The target was a WGR domain-containing protein from Arsenophonus, possibly a single domain of it: MLMLIWRWGNDSRWYEAELCYDLFGDLLLIQRWGGLGNRLNGQNTKIVSDLLTGVARLHGIDRQRRKRKNPYHRVE

The starting binder was an antibody Fv: VH: EVQLVQSGAEVKKPGSSVKVSCKASGGTSDYYAVSWVRQAPGQGLEWMGGIRPIDDKTNYAQKFQGRVTITADESTSTAYMELSSLRSEDTAVYYCARSDTAGRYGVGQFDSWGQGTLVTVSS VL: NFMLTQPHSVSESPGKTVTISCTRSSGNIADYHVYWYQQRPGSAPTTVIYRNNNRPSGVPDRFSGSIDSSSNSASLTISGLKTEDEADYYCQSDDIRLGQVVFGGGTKLTVL

The two are predicted to dock like this:
Amino acid sequence: MLMLIWRWGNDSRWYEAELCYDLFGDLLLIQRWGGLGNRLNGQNTKIVSDLLTGVARLHGIDRQRRKRKNPYHRVE
Amino acid sequence: EVQLVQSGAEVKKPGSSVKVSCKASGGTSDYYAVSWVRQAPGQGLEWMGGIRPIDDKTNYAQKFQGRVTITADESTSTAYMELSSLRSEDTAVYYCARSDTAGRYGVGQFDSWGQGTLVTVSS
Amino acid sequence: NFMLTQPHSVSESPGKTVTISCTRSSGNIADYHVYWYQQRPGSAPTTVIYRNNNRPSGVPDRFSGSIDSSSNSASLTISGLKTEDEADYYCQSDDIRLGQVVFGGGTKLTVL
Repeated sequence: MLMLIWRWGNDSRWYEAELCYDLFGDLLLIQRWGGLGNRLNGQNTKIVSDLLTGVARLHGIDRQRRKRKNPYHRVE
Repeated sequence: EVQLVQSGAEVKKPGSSVKVSCKASGGTSDYYAVSWVRQAPGQGLEWMGGIRPIDDKTNYAQKFQGRVTITADESTSTAYMELSSLRSEDTAVYYCARSDTAGRYGVGQFDSWGQGTLVTVSS
Repeated sequence: NFMLTQPHSVSESPGKTVTISCTRSSGNIADYHVYWYQQRPGSAPTTVIYRNNNRPSGVPDRFSGSIDSSSNSASLTISGLKTEDEADYYCQSDDIRLGQVVFGGGTKLTVL
């Protein structure tokens, strides 16, 4: 399985979403966010049922990040 | 930051078993794993197995399948590794290591290591 | 099952650059994360590179990681070599399909 990491940023903030398997066979969606200097401010992990669901959630995150008052832009 | 403190050094005879503990302090993630990694004198790191304490799922290296048992007690934040049928080649430093899947370093990375427990197997 | 092959030892002079390779025997190295650990004598390992090319806080920027898909390998590069960099270095990658953790054999770095 490919590891998928999508990254977003604006002038002051960054956001990261990673879709990967753990060592026990569960597919995880890991979200991390923070500020300047690559400072981690928060994180969240969810199990997703399959790869298609995980990718759909990545696209949902992309839409949500673009709609913010200070919009994020995907950088990777 | 998570800190891992292991039980003290042990001297064992061939054929016996050893049980090493690993107590964690800090960390609040539900999605983490504790692995056991050993290192024989002058040798490299060797993964033995791991456990996800939230549901006690385990995975063992093929080399140790049948001889190693890894357990966890969430109420005390302590993981255990028991290795049976000890042989002289099991003399090693045994490390516990934590992989916090919600942490900054990512899945599968050992972001915290215990101090190591020397287990000596001698006749 | 796959193996990660590292050179047994490397040496270089202070101020120079050294590169330690980590070659995956099967499967595509780019499909999974690669981690690098430094282990000084008598100590537990510590992370110097995570997720291929990222540094934990406190690791100098003279440490860098890279992936080369054509040779199916990862590399740890240390520039501006210092005597305190003398240590054993291990790469790690996982076999997620089998739920297995694989370490490279380790590389002893000597700074002369």

The site comprised target strands and loops. Target Phe24 lay between the acidic Asp22 and Asp26, with Tyr21 and Leu23 alongside. Elsewhere the target presented nonpolar Leu2 and Met3 and a mixed-charge patch of Arg7, Glu16, Glu18 and Arg32. Numbering is sequential along each chain, not by antibody convention. All structures were predicted, and every effect on binding was computed from the modelled interface rather than measured.

In trial 1, predicted affinity for the heavy-chain A102T, light-chain R51K variant stayed about the same, leaving the starting design as the reference, or best so far. Heavy-chain Thr102 packed against target Gln43 and formed a backbone hydrogen bond with it. At light-chain position 51, the salt bridge moved from target Glu16 to Glu18, while like-charged Arg32 remained close.

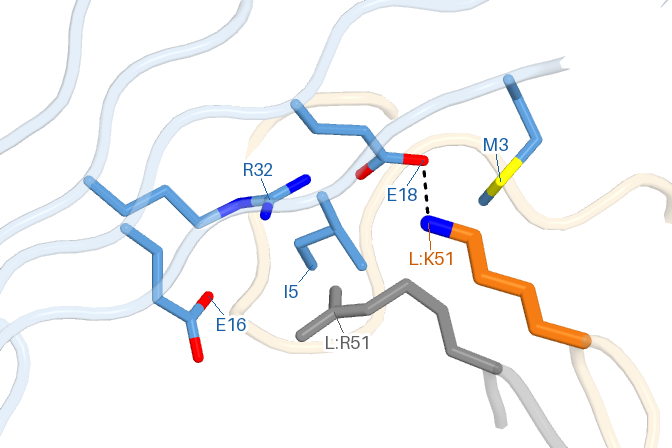
Light-chain R51K is shown with the old side chain gray, the new one orange and target residues, including Glu16, Glu18 and Arg32, blue. Each close-up shows one of several predicted models, with close polar atoms joined by dashes; the text follows the consensus of the predictions, so the two can differ.

In trial 2, the heavy-chain R52Y, light-chain G99N variant's modelled affinity appeared far lower than that of the reference. Heavy-chain Arg52 had formed salt bridges with target Asp22 and Asp26 while resting against Phe24. Tyrosine cannot pair those charges, a plausible cause, although the variant could not be placed reliably.

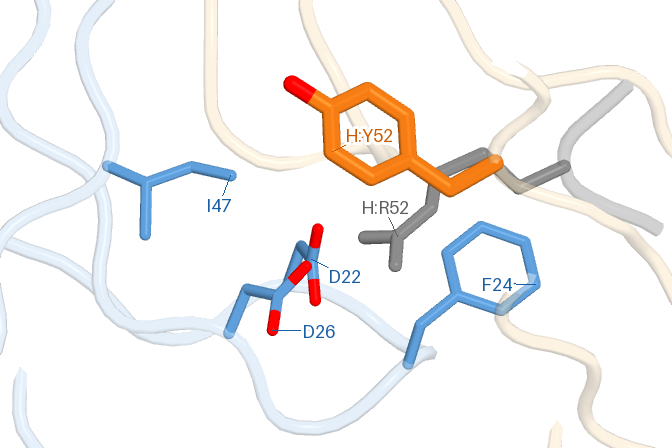
Heavy-chain R52Y is shown with target Asp22, Phe24, Asp26 and Ile47.

Trial 3 scored heavy-chain R52I with light-chain R51K against the target: a loss in predicted affinity. No dependable binding geometry emerged. Because the light-chain mutation had been tolerated in trial 1, suspicion fell on isoleucine, which offers the target aspartates no charge.

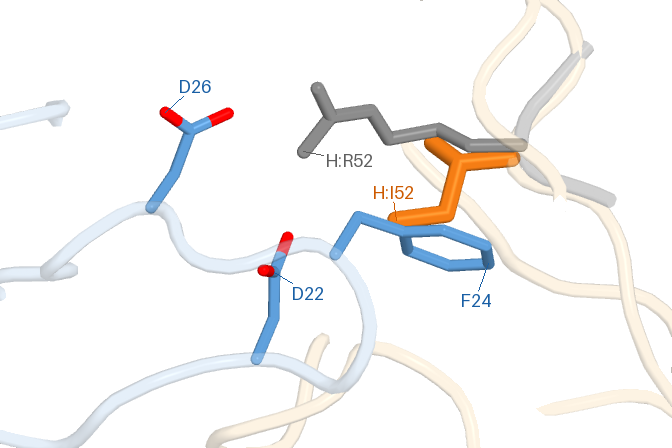
Heavy-chain R52I is overlaid on the reference pose beside target Asp22, Phe24 and Asp26.

In trial 4, computed affinity for the heavy-chain T101S, light-chain D31L variant held roughly level. Heavy-chain Ser101, like threonine, only grazed target Leu28, Ile30 and Thr45. Light-chain Leu31 made less contact with target Leu2 than aspartate had, despite being more hydrophobic.

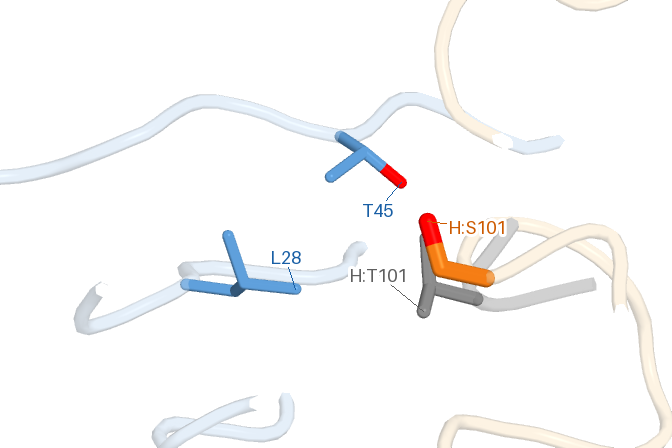
Heavy-chain T101S is shown with target Leu28 and Thr45.

In trial 5, the heavy-chain R52M and K57M variant's predicted affinity was far below the reference's. Both original residues had paired with target Asp26 and lain against Phe24. Methionine preserves a long, flexible side chain without the charge, suggesting that length was insufficient, though the new pose was uncertain.

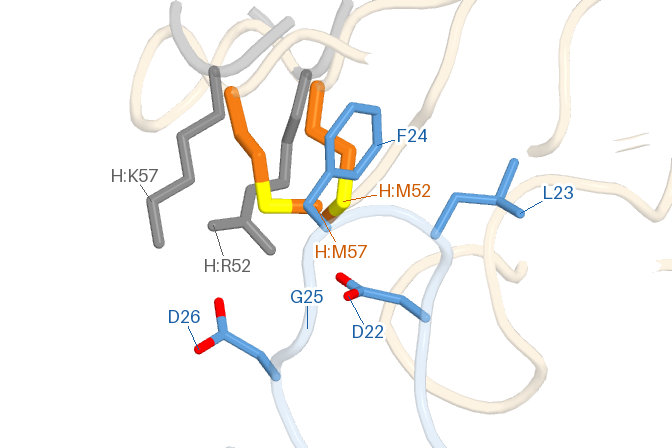
Heavy-chain R52M and K57M are overlaid on the reference pose beside target Asp22, Phe24 and Asp26.

Trial 6 assessed heavy-chain R52G and T58I: a loss in computed affinity. Heavy-chain Thr58 had only brushed target Phe24, so removal of the arginine side chain seemed the likelier cause. The variant's own contacts could not be assigned.

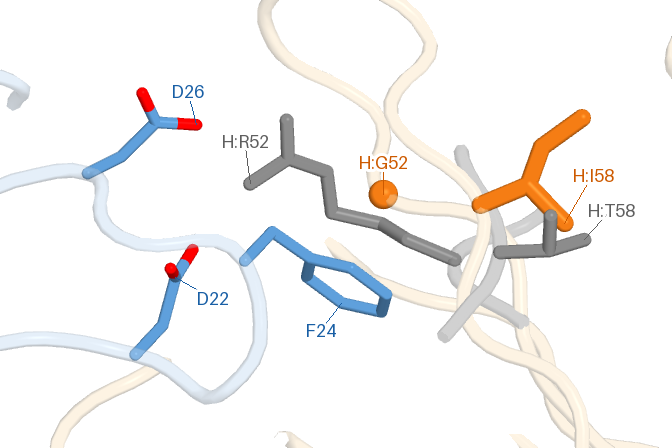
Heavy-chain R52G and T58I are shown with target Asp22, Phe24 and Asp26.

In trial 7, predicted affinity for the light-chain D31N and I96Y variant was essentially unchanged. Light-chain Tyr96 kept isoleucine's contact with target Tyr21 and reached Met1, whereas light-chain Asn31 lost the packing against target Leu2. Heavy-chain Gly103 gained a backbone hydrogen bond to target Gln43. These changes may have offset one another.

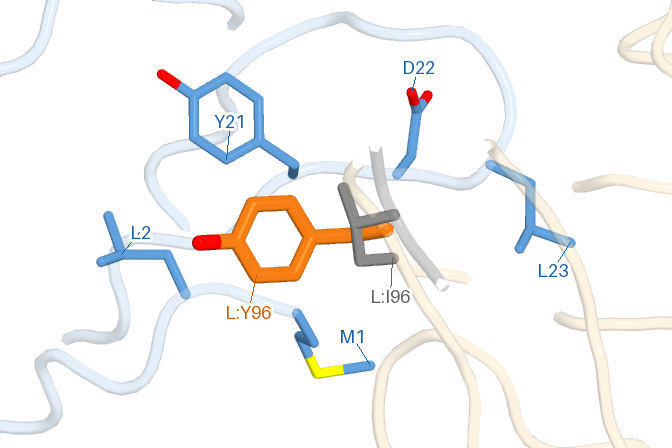
Light-chain I96Y is shown with target Met1, Leu2 and Tyr21.

In trial 8, the heavy-chain A102H and G103N variant's modelled affinity seemed similar to the reference's. Alanine had scarcely reached target Thr45, and glycine had no stable partner. Their larger replacements only skimmed the target around Gln43, apparently adding little.

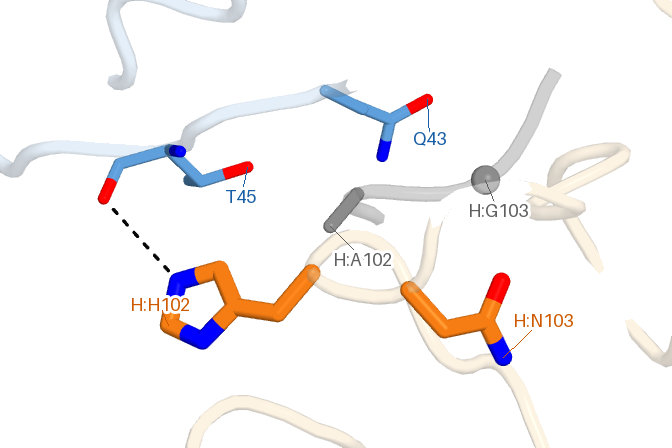
Heavy-chain A102H and G103N are shown with target Gln43 and Thr45.

Trial 9 scored heavy-chain R52F with light-chain D94M: a large loss in predicted affinity. Light-chain Asp94 had rested against target Leu23, but the variant had no trustworthy pose for comparison. Phenylalanine might suit target Phe24, yet could not replace arginine's salt bridges.

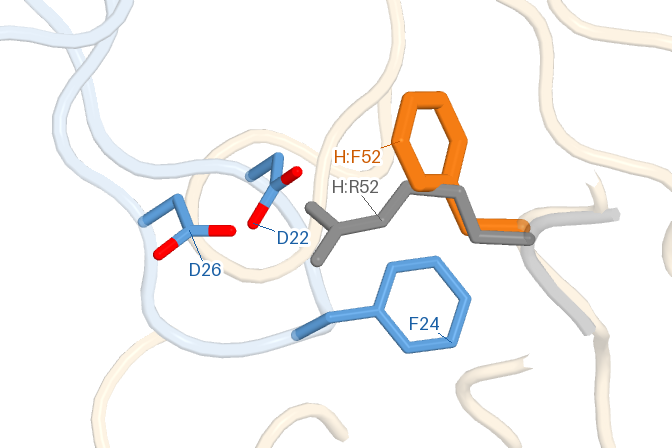
Heavy-chain R52F is overlaid on the reference pose beside target Asp22, Phe24 and Asp26.

In trial 10, computed affinity for the light-chain D31E and G99W variant hardly moved. Where glycine had grazed target Leu23, tryptophan covered Tyr21, Leu23 and Gly25. Packing against target Leu2 passed from light-chain position 31 to light-chain Ile96. The contacts did not explain why the added surface brought no benefit.

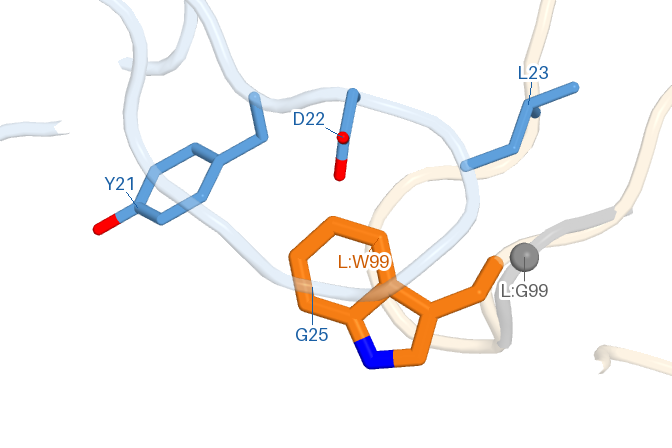
Light-chain G99W is shown with target Tyr21, Leu23 and Gly25.

In trial 11, the heavy-chain K57A, light-chain R51N variant's predicted affinity roughly matched the reference's. Heavy-chain Ala57 retained contact with target Phe24 but lost the Asp26 salt bridge. Light-chain Asn51 disengaged, shedding both attraction to target Glu16 and likely repulsion from Arg7 and Arg32. Neither bridge appeared essential.

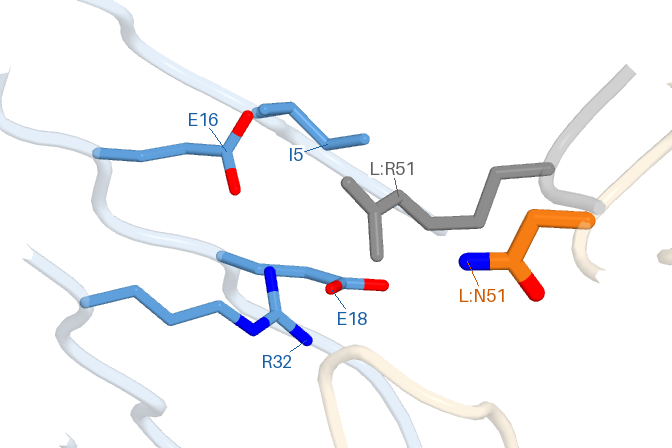
Light-chain R51N is shown with target Glu16, Glu18 and Arg32.

Trial 12 evaluated heavy-chain R52Y with light-chain Y32I: a large loss in modelled affinity. The binding geometry was unresolved. Light-chain Tyr32 had made only marginal contact with target Met3, which again pointed toward the missing arginine.

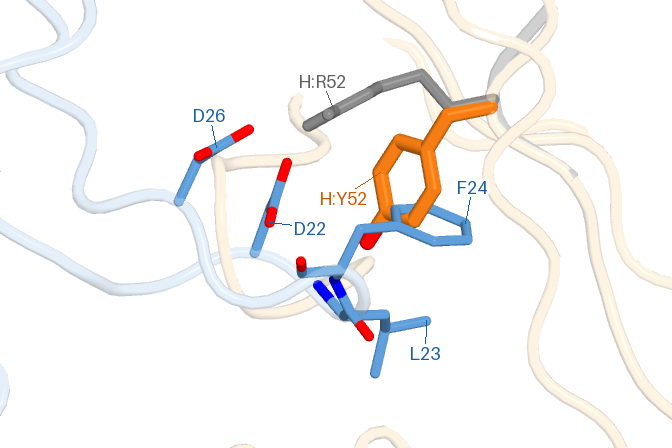
Heavy-chain R52Y is overlaid on the reference pose beside target Asp22, Leu23, Phe24 and Asp26.

In trial 13, predicted affinity for the heavy-chain R52Y, light-chain H33M variant fell sharply. Light-chain His33 had packed against target Met3 and hydrogen-bonded to Glu18. With no reliable pose, any effect of methionine could not be separated from that of replacing heavy-chain Arg52.

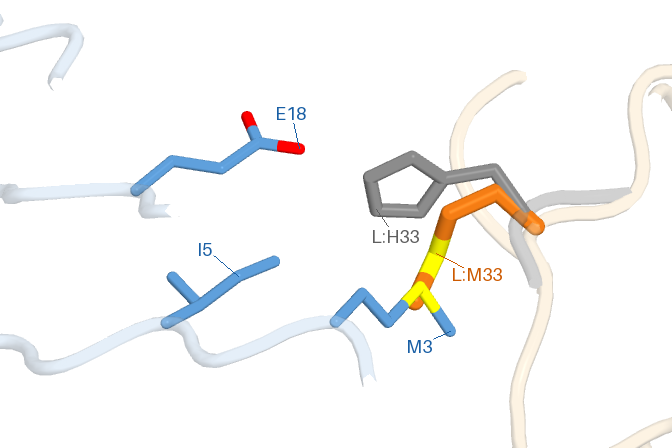
Light-chain H33M is overlaid on the reference pose beside target Met3, Ile5 and Glu18.

In trial 14, the light-chain R51Y and G99D variant's computed affinity appeared comparable to the reference's. Light-chain Tyr51 exchanged arginine's mixed electrostatics for packing against target Met3 and Ile5, perhaps an even trade. Light-chain Asp99, like glycine, scarcely met target Leu23.

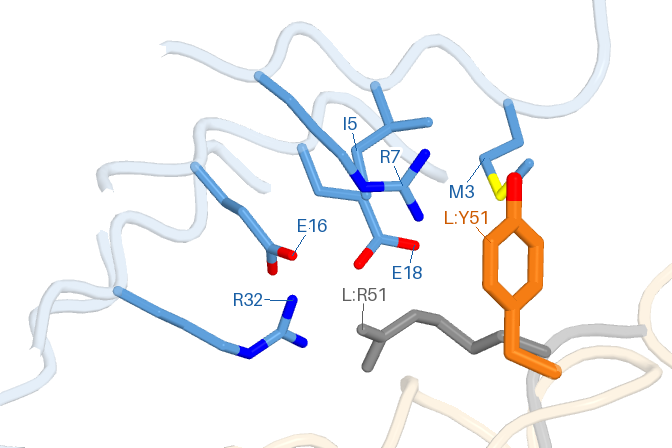
Light-chain R51Y is shown with target Met3, Ile5, Arg7 and Glu16.

Trial 15 scored heavy-chain I51L and R52L: a large loss in predicted affinity. The first mutation was conservative and lay at the fringe of target Phe24. The second removed the charge facing target Asp22 and Asp26 and probably mattered more, although the complex was not confidently modelled.

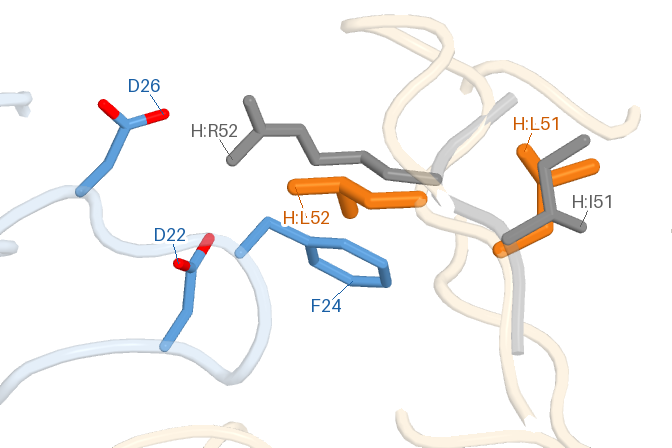
Heavy-chain I51L and R52L are overlaid on the reference pose beside target Asp22, Phe24 and Asp26.

In trial 16, predicted affinity for the light-chain H33F and I96Y variant went up, and it replaced the starting design as the reference. Light-chain Phe33 gave up histidine's hydrogen bond to target Glu18 but packed against Leu2 as well as Met3, plausibly suiting that nonpolar surface. Light-chain Tyr96 maintained contact with target Tyr21. The pose shifted, and light-chain Arg51 lost its bridge to target Glu16. I96Y had brought no gain in trial 7, suggesting a role for H33F or the combination, but neither mutation was tested alone.

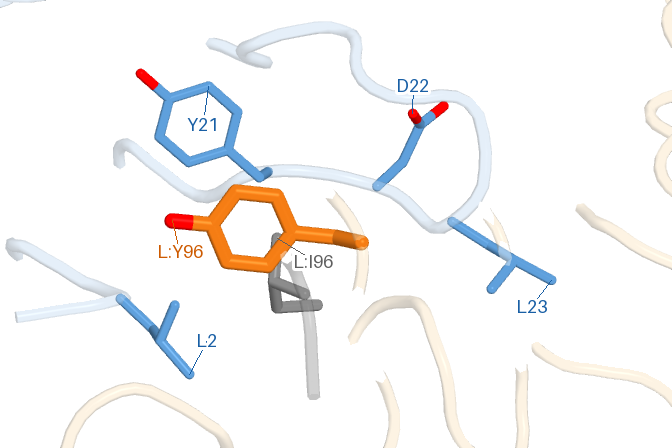
Light-chain I96Y is shown with target Leu2, Tyr21 and Leu23.

In trial 17, the heavy-chain G103Q, light-chain D31L variant's modelled affinity seemed level with that of the new reference, which was retained. Heavy-chain Gln103 turned a glancing contact with target Arg32 into a backbone hydrogen bond. Light-chain position 31 stayed peripheral, near target Met1.

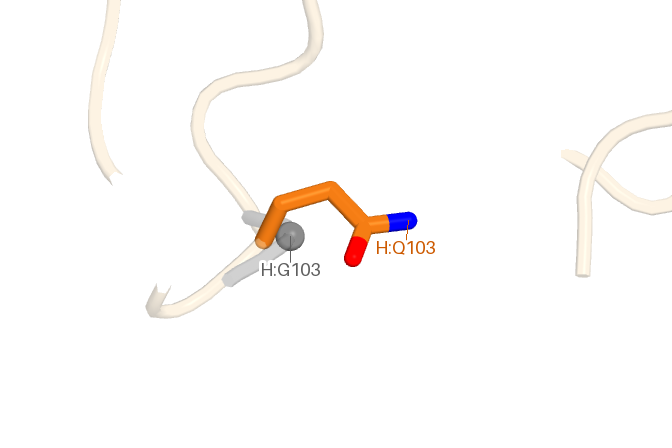
Heavy-chain G103Q is shown with no target residue near enough to be drawn.

Trial 18 assessed heavy-chain G103S with light-chain Q100I: a gain in predicted affinity, and both mutations were kept. Heavy-chain Ser103 formed a backbone hydrogen bond with target Arg32, while light-chain Ile100, like glutamine, only brushed target Leu23. Heavy-chain Tyr31, Thr101 and Val107 gained packing against target Ile47, Thr45 and Cys20, respectively. Since trial 17 had produced a similar hydrogen bond without benefit, this wider packing was the likelier explanation, though neither mutation could be credited individually.

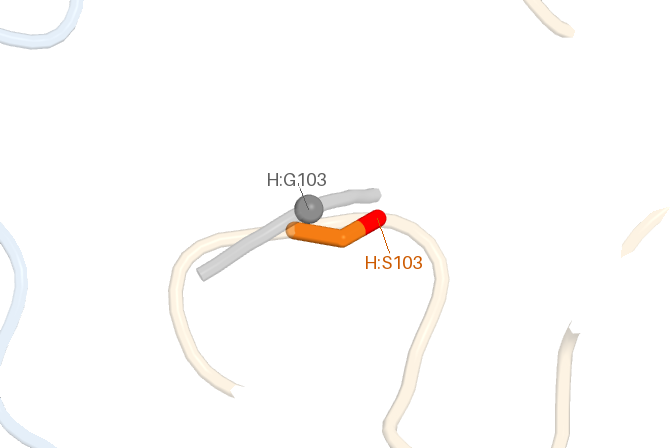
Heavy-chain G103S is shown with no target residue near enough to be drawn.

The best design carried heavy-chain G103S and light-chain H33F, I96Y and Q100I. Its predicted binding was far better than the starting design's, with moderate confidence in the interface. Its sequence was: VH: EVQLVQSGAEVKKPGSSVKVSCKASGGTSDYYAVSWVRQAPGQGLEWMGGIRPIDDKTNYAQKFQGRVTITADESTSTAYMELSSLRSEDTAVYYCARSDTASRYGVGQFDSWGQGTLVTVSS VL: NFMLTQPHSVSESPGKTVTISCTRSSGNIADYFVYWYQQRPGSAPTTVIYRNNNRPSGVPDRFSGSIDSSSNSASLTISGLKTEDEADYYCQSDDYRLGIVVFGGGTKLTVL

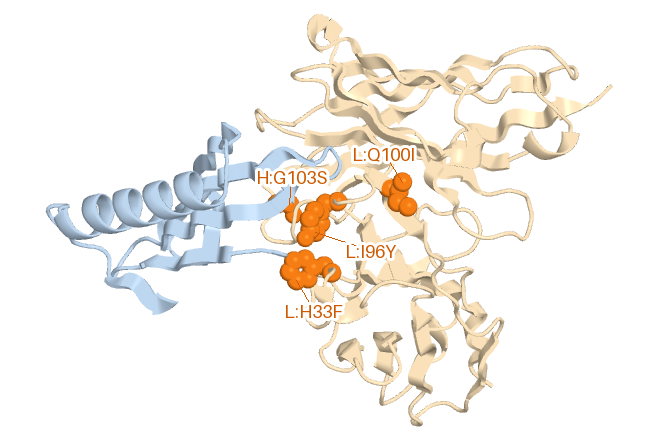
The final complex is shown with the target pale blue, the binder pale orange and side chains differing from the start as orange spheres.

Overall, the predictions favored a binder anchored around target Phe24. Heavy-chain Arg52 lay against that ring and bridged target Asp22 and Asp26. Heavy-chain Ala33, Lys57 and Asn59 also packed against the ring, with the asparagine hydrogen-bonding to the backbone of target Leu23. Every variant replacing heavy-chain Arg52, whether with an aromatic residue, an aliphatic residue, methionine or glycine, fared worse. Each carried a second mutation, but losing this arginine was the clearest change to avoid.

On the light chain, the predictions favored aromatic residues together at positions 33 and 96, the former against target Leu2 and Met3 and the latter against Tyr21, with light-chain Val101 covering target Leu23. They also favored small, polar heavy-chain Ser103 combined with light-chain Ile100. In that setting, heavy-chain Tyr31, Thr101, Ala102 and Val107 packed along the target strands, and heavy-chain Arg104 met target Trp14 and Glu16. Light-chain positions 31, 51 and 99 tolerated varied chemistry, and extra bulk or an added hydrogen bond at the periphery did not reliably raise predicted affinity.